# A minibinder against a bacterial dual specificity phosphatase

The target was a bacterial dual specificity protein phosphatase family protein, or possibly one domain of it.

Target sequence: MDWFSKRDDHDHHRATRGGQRPSVSEISDELLIGEYPALGDIEWLKDTYNVAAVHNLQDDDDLRHNGLDLKQLRAEYDARGIRFRRTPIQDGSADAMADRLAVALADLRELVDGHGRVYLHCNGGLNRAPTLAIAFLRAHRWMSLEEALALVKTRRACGPFMTVLEDYFGPRDFKPDR

Starting binder sequence: MSTREELRQTEEEAERLKAEYDRVMALDVAAARDGSKAGKKRVREAGKEMRKLAKQVDYLNARIRELKRRLAQ

Predicted starting complex, target first:
Amino acid sequence: MDWFSKRDDHDHHRATRGGQRPSVSEISDELLIGEYPALGDIEWLKDTYNVAAVHNLQDDDDLRHNGLDLKQLRAEYDARGIRFRRTPIQDGSADAMADRLAVALADLRELVDGHGRVYLHCNGGLNRAPTLAIAFLRAHRWMSLEEALALVKTRRACGPFMTVLEDYFGPRDFKPDR
Amino acid sequence: MSTREELRQTEEEAERLKAEYDRVMALDVAAARDGSKAGKKRVREAGKEMRKLAKQVDYLNARIRELKRRLAQ
């Protein structure tokens, strides 16, 4: 029926993630987390979620493995009026997450302090982005780690680096004296 | 002292401690970006102070919730 489903190399600026949209989870009115968008997903992301800013946690290996060109991504975000910030954190590394947490949190805060909704993503939206979302909720929305974890887990199946967060903020189960 | 007066005073103290927490966090971020041996030591020291301040803010926030509950009765 549809042999036009073949894609050629000239359509790189319109590529999506293997024909699938990134999974997106709304954490709050100001913060979304999820999977990386390819070039072809950026217009959809803007139109569907009214994203005003993107915070990209992908490292260089992530970009290469997914065929993403950072210059092209920046140009597409700019063309759509989406503010773009990248704070690379090595995939699958609790140590890298710990080392980069303070800087990434400051970067996220600057984006959220701007107007509009921020889309925070890593590769799969399973570890780095959920970790940073929980950190933001703890540090700047004054939720306990337990409350922030529960909120994020309610909205997205994920595995945040909780040991990293507890080392930085203290144990999640702390209950103030009454 | 009235519940409303206690609430106002507690909210003011919480805001002062949040401002101090933000100041210490800014030093933590600066130290993390520095990356030197001295910067890494400052990151650990800032982390301890942030945890201490956060415990105090958490306590005051819990008190604020209780006071607001009483006023809603």
């Amino acid at each position: 029926m549809d042999w036009f489903s073949k894609r050629d190399d000239h359509d790189h600026h319109r590529a999506t993630r293997g024909g699938q949209r990134p999974s997106v989870s709304e954490i709050s009115d100001e913060l979304l987390i999820g999977e990386y968008p390819a070039l072809g997903d950026i217009e959809w992301l803007k139109d569907t979620y009214n994203v005003a800013a993107v915070h990209n946690l992908q490292d260089d290996d992530d970009l290469r493995h997914n065929g993403l060109d950072l210059k092209q991504l920046r140009a597409e975000y700019d063309a759509r009026g989406i503010r773009f910030r990248r704070t690379p954190i090595q995939d699958g590394s609790a140590d890298a997450m710990a080392d980069r947490l303070a800087v990434a949190l400051a970067d996220l805060r600057e984006l959220v302090d701007g107007h509009g909704r921020v889309y925070l993503h890593c590769n799969g939206g399973l570890n780095r982005a959920p970790t940073l979302a929980i950190a933001f909720l703890r540090a700047h929305r004054w939720m306990s780690l337990e409350e922030a974890l529960a909120l994020v887990k309610t909205r997205r199946a994920c595995g945040p680096f909780m040991t990293v967060l507890e080392d930085y903020f203290g144990p999640r189960d702390f209950k103030p004296d009454r | 002292m009235s519940t409303r007066e206690e609430l106002r005073q507690t909210e003011e103290e919480a805001e002062r401690l949040k401002a101090e927490y933000d100041r210490v966090m800014a030093l933590d971020v600066a130290a993390a970006r520095d990356g030197s041996k001295a910067g890494k030591k400052r990151v650990r020291e800032a982390g301890k102070e942030m945890r201490k301040l956060a415990k105090q803010v958490d306590y005051l926030n819990a008190r604020i919730r209780e006071l607001k509950r009483r006023l809603a009765q």

All structures and binding changes were computed, not measured, and reflect how a prediction model judged each variant's interface.

## Around target Arg109, Trp142 and Asp177

The Asp22→Glu mutant was predicted to bind about as well as the starting design. On the binder's first helix, Asp22 formed a salt bridge with target Arg109, and glutamate kept that bridge despite its extra methylene. The starting design remained the running best.

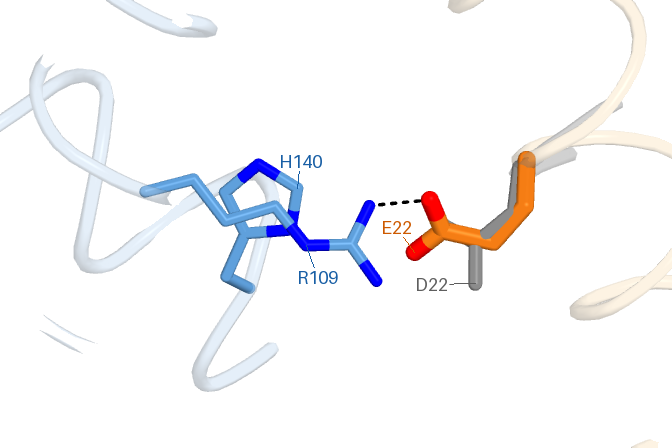
Asp22→Glu beside target Arg109 and His140, with the old side chain gray, the new one orange and target residues blue. Dashes in these pictures mark polar contacts in a single prediction; the text goes by what most predictions agree on, which may be fewer bonds.

The entry for Lys18→Tyr + Tyr21→Val + Asp22→Trp was a large predicted regression from the running best. Binder Lys18 and Tyr21 had rested against target Trp142 while Asp22 paired with Arg109, but the mutant could not be placed reliably on the target. Losing an aromatic contact or the charge pair could have mattered, though the substitutions were not separated here.

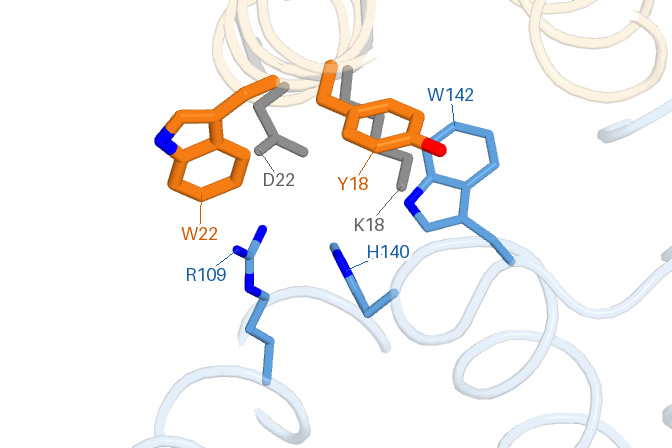
Asp22→Trp and Lys18→Tyr near target Arg109, His140 and Trp142, with the mutant overlaid on the earlier pose.

Given Tyr59→Asn, the model expected essentially unaltered binding. Tyr59, on the binder's second helix, had only grazed target Pro176 and Arg178. Asparagine instead lay against target Asp177 and hydrogen-bonded to its side chain and backbone. The added bonds brought no evident gain, perhaps because they only replaced bonds to water, and the substitution was not kept.

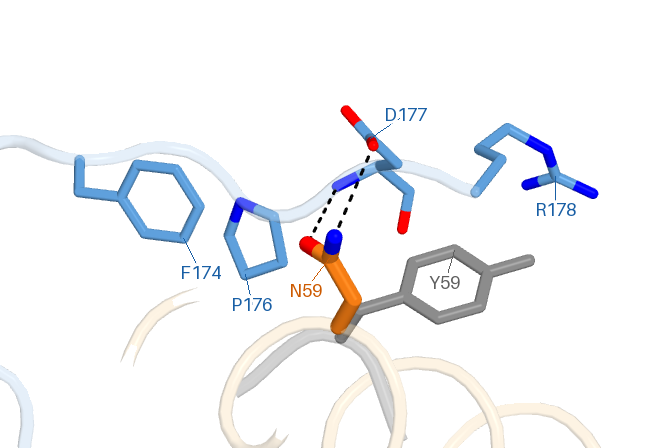
Tyr59→Asn alongside target Phe174, Pro176, Asp177 and Arg178.

The Lys18→Val mutant was predicted to bind far less tightly than the running best. Binder Lys18 had lain against target Trp142, and with valine no dependable binding arrangement emerged. Lysine's long hydrocarbon stem can cover an indole ring. Valine probably lacked the reach, and its branched side chain is also less suited to a helix.

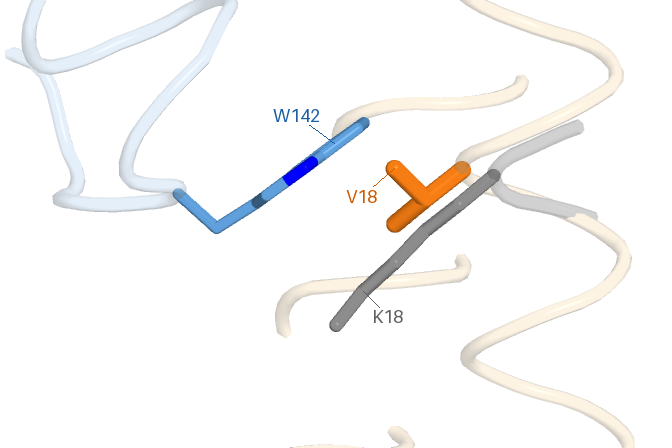
Lys18→Val next to target Trp142, with the mutant superimposed on the earlier pose.

## Around target His140 and Arg138

For Met25→Tyr, the computed result was a large step back from the running best. Met25, on the binder's first helix, had made only light contact with target Leu105, Ala139, His140 and Tyr168, yet the mutant's placement was uncertain. A flexible methionine may have fitted a space that could not take a rigid ring.

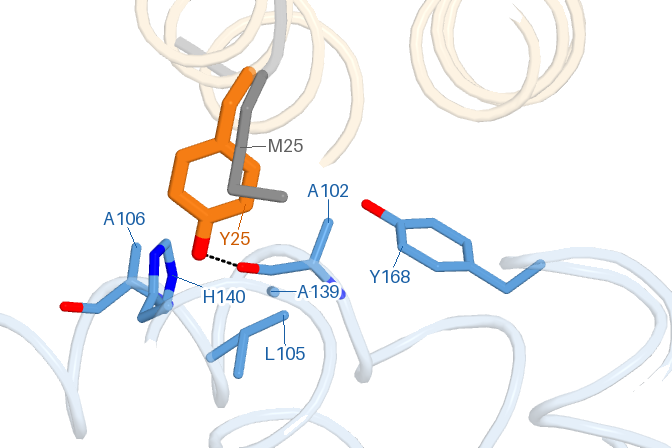
Met25→Tyr among target Ala102, Leu105, Ala106, Ala139, His140 and Tyr168.

With Met50→Leu + Val57→Leu + Asp58→Glu, the model expected greatly diminished binding. Along the binder's second helix, Met50 had contacted target Tyr168, Val57 had contacted Trp142, and Asp58 had formed a salt bridge with Arg138. Each substitution preserved chemical class while changing shape, yet no convincing complex resulted. This mutant alone could not show which change was responsible.

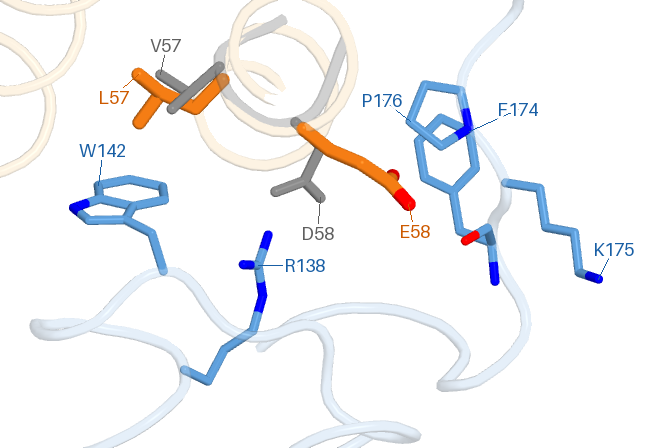
Asp58→Glu and Val57→Leu near target Arg138, Trp142 and Phe174, overlaid on the earlier pose.

The Met25→His + Ala32→Glu + Tyr59→Asn mutant was expected to bind much more weakly than the running best. All three original binder residues had touched the target lightly, Ala32 at target Ala102 and Val103, and the new contacts could not be assigned with confidence. Since Tyr59→Asn had been neutral alone, suspicion fell on the polar ring at position 25 or the new charge beside nonpolar residues at position 32.

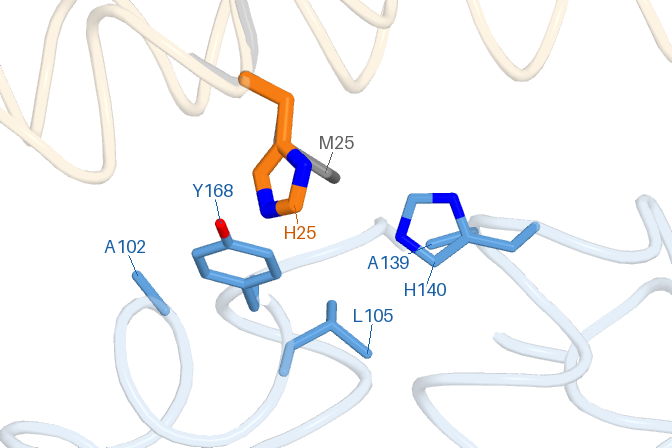
Met25→His near target Leu105, Ala139, His140 and Tyr168, shown in the earlier pose.

The entry for Asp58→Glu alone was a steep predicted decline from the running best. Binder Asp58 had paired with target Arg138, and although glutamate retained the charge, the model found no trustworthy fit. Unlike the bridge at binder position 22, this site appeared sensitive to side-chain length. The substitution could by itself have accounted for the loss in the earlier triple mutant containing it.

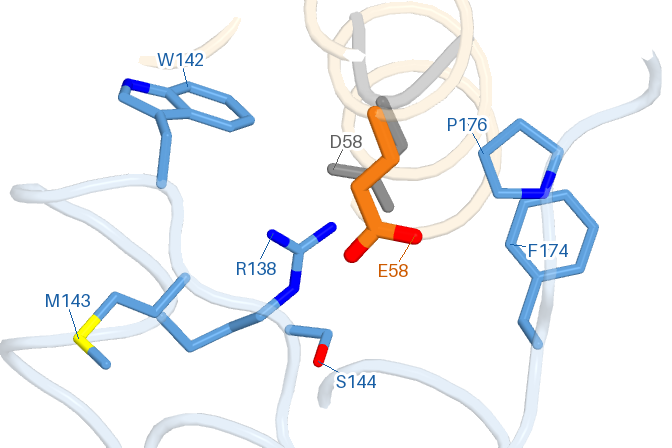
Asp58→Glu near target Arg138, Trp142, Phe174 and Pro176, superimposed on the earlier pose.

## Target Tyr168 and the surrounding face

Given Lys18→Phe + Val29→Trp + Gly47→Ile, the model expected sharply reduced binding. Binder Lys18 had met target Trp142, Val29 had sat against Ala102 and Ala106, and Gly47 had just brushed Tyr168. The mutant had no well-defined position on the target. Tryptophan may have been too bulky for the close approach at position 29, but either other substitution could have contributed.

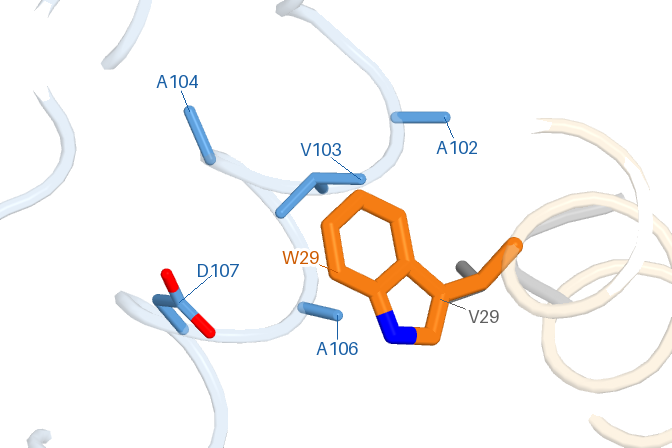
Val29→Trp facing target Ala102, Val103, Ala106 and Asp107, overlaid on the earlier pose.

The Arg51→Phe mutant was predicted to hold the target far less tightly than the running best. Arg51, on the binder's second helix, had hydrogen-bonded to the backbone of target Asp167 and Tyr168 while lying along Tyr168, Phe169 and Gly170. Backbone carbonyls at the end of a helix suit a positively charged donor. Phenylalanine could supply no such bonds, which plausibly explained why the modelled complex became unreliable.

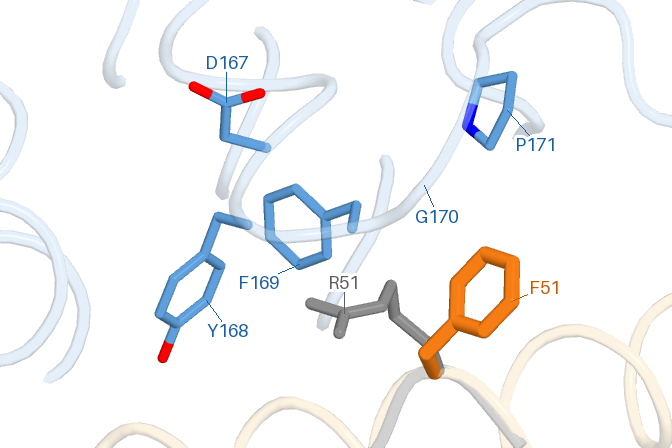
Arg51→Phe beside target Asp167, Tyr168, Phe169 and Gly170, placed in the earlier pose.

For Val57→Leu alone, the prediction was a large regression from the running best. Binder Val57 had nestled against target Trp142, whereas the leucine mutant could not be positioned with confidence. Hydrophobicity was apparently not enough, and the longer side chain may have crowded the ring. Two substitutions from the earlier second-helix triple mutant had now each been damaging alone.

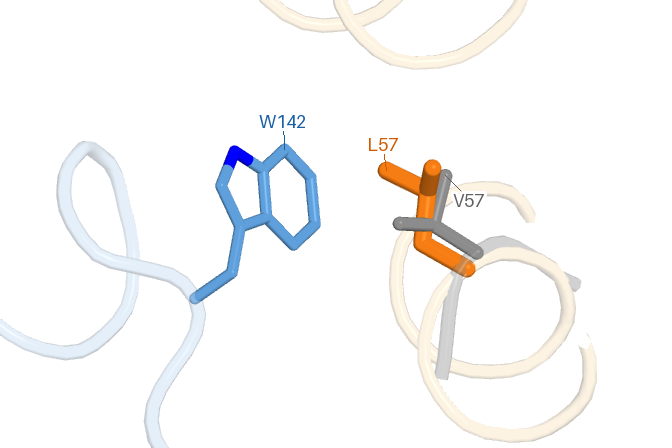
Val57→Leu against target Trp142, with the mutant laid over the earlier pose.

With Asp22→His + Arg51→Lys + Asp58→Glu, the model expected much poorer binding. These binder positions had provided the salt bridges to target Arg109 and Arg138 and the backbone bonds to Asp167 and Tyr168. No reliable arrangement replaced them. Because Asp58→Glu had been so costly alone, little could be inferred about the histidine or the lysine.

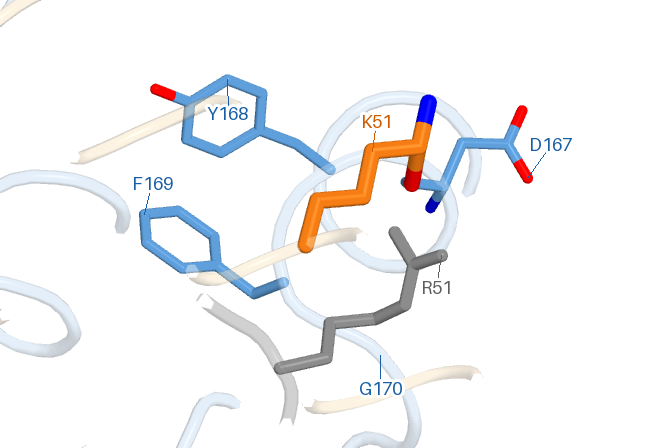
Arg51→Lys near target Asp167, Tyr168, Phe169 and Gly170.

The Gly47→Arg mutant was predicted to bind far more tightly than the running best. Glycine, on the binder's second helix, had scarcely reached target Tyr168, while arginine settled against it. Binder Ala54 also gained contact with target Trp142. The long side chain probably covered unused aromatic surface, and replacing glycine may have steadied the helix as well. This mutant became the running best.

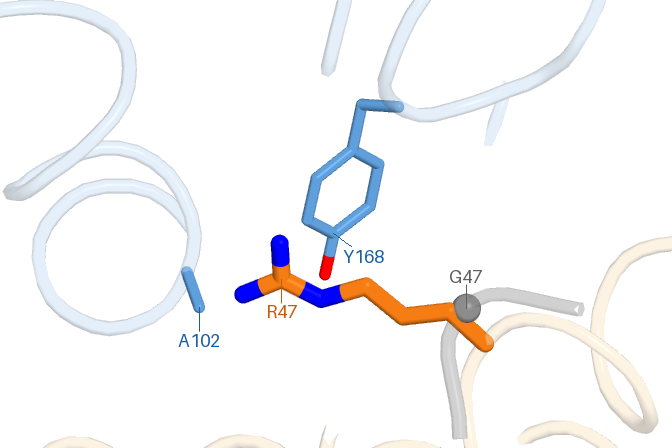
Gly47→Arg with target Ala102 and Tyr168.

The entry for Asp58→Gln, made with Arg47 in place, was a large predicted setback from the running best. Binder Asp58 had still bridged to target Arg138, and glutamine left the binding arrangement in doubt. It removed the charge and, like glutamate, lengthened the side chain. Together, the two results suggested that a short acid suited this site, although the need for charge was never tested apart from length.

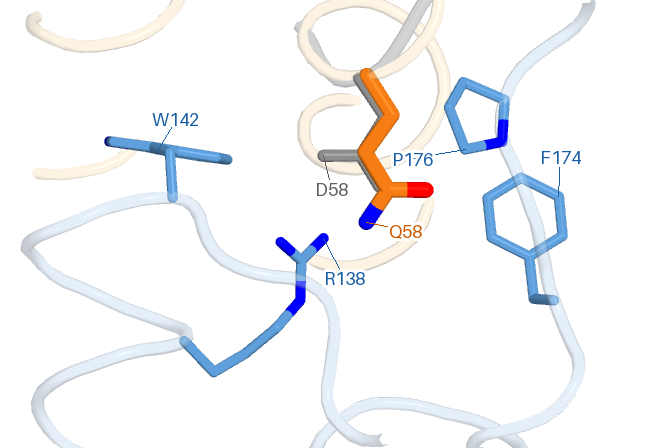
Asp58→Gln near target Arg138, Trp142, Phe174 and Pro176, overlaid on the earlier pose.

## The target helices bearing Arg109 and His140

Given Asp22→Glu + Gly39→Ala + Val43→Ser, the model expected improved binding. Binder Glu22 kept the salt bridge to target Arg109 and added a hydrogen bond to His140. Positions 39 and 43, on the second helix, had no consistent target contact before or after. Elsewhere, binder Tyr21 lost its contact with target Ala139, as did Met25 with Leu105.

The new bond or alanine's preference for helices may have helped. However, Asp22→Glu had been neutral in the starting design, and no single substitution could be credited. All three were carried into the running best.

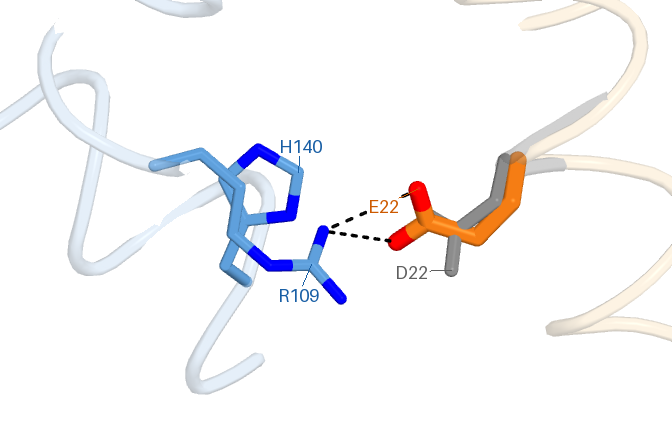
Asp22→Glu with target Arg109 and His140.

The Val29→Asn + Val57→Phe + Asp58→Thr mutant was predicted to bind much less tightly than the running best. Binder Val29 had contacted target Ala106, Val57 had met Trp142, and Asp58 had engaged Arg138 and Phe174. The binder now sat differently: Asn29 hydrogen-bonded to target His140 and the Ala139 backbone, Phe57 leaned on Ala102, and Thr58 bonded to the Asp99 backbone. These new contacts apparently did not make up for the old ones, and the substitutions were dropped.

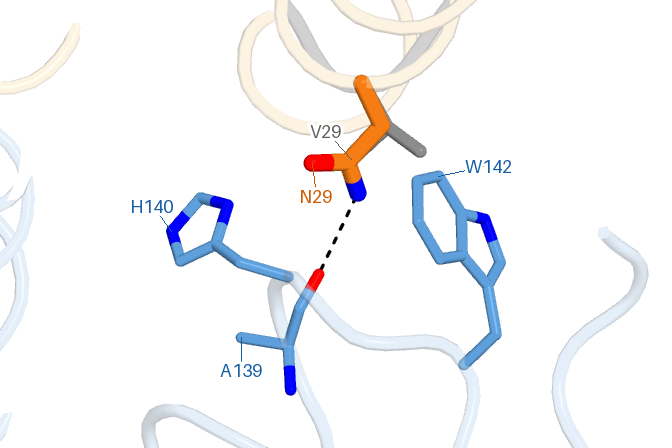
Val29→Asn near target Ala139, His140 and Trp142, with the old binder overlaid on the new pose.

## The whole interface

The best design overall carried Asp22→Glu + Gly39→Ala + Val43→Ser + Gly47→Arg. It was predicted to bind far better than the start, with a confidently modelled interface.

Final binder sequence: MSTREELRQTEEEAERLKAEYERVMALDVAAARDGSKAAKKRSREARKEMRKLAKQVDYLNARIRELKRRLAQ

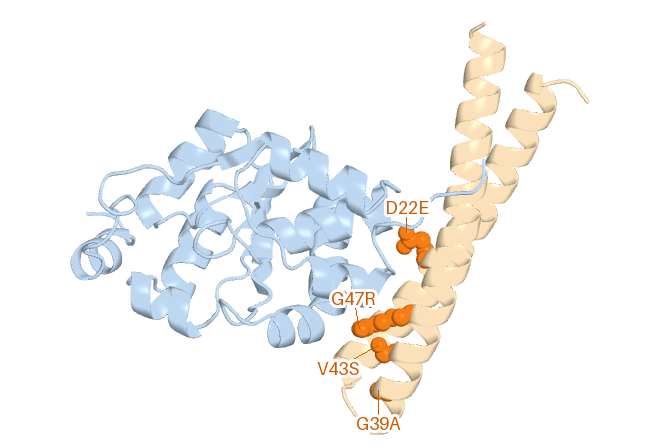
The final complex, with the target pale blue, the binder pale orange and side chains that differ from the start as orange spheres.

The predictions favored a binder that covered two target aromatics. Trp142 was met by binder Lys18, Tyr21, Ala54 and Val57, with a long side chain preferred at 18 and a compact one at 57. Tyr168 was met by binder Arg47 and Met50, a hydrogen bond from Asp28, and Arg51 donating to the backbone there and at Asp167. Arginine in place of glycine at 47 gave the only gain traced to a single substitution.

Around these patches, the favored design paired binder Asp58 with target Arg138, Arg33 with target Asp107, and an acid at 22, where either length was tolerated, with target Arg109. It also kept a flexible methionine at 25 and a small hydrophobic residue at 29, though the latter was never varied alone. The predictions argued against valine at 18, tyrosine at 25, phenylalanine at 51, and even modest lengthening at 57 or 58.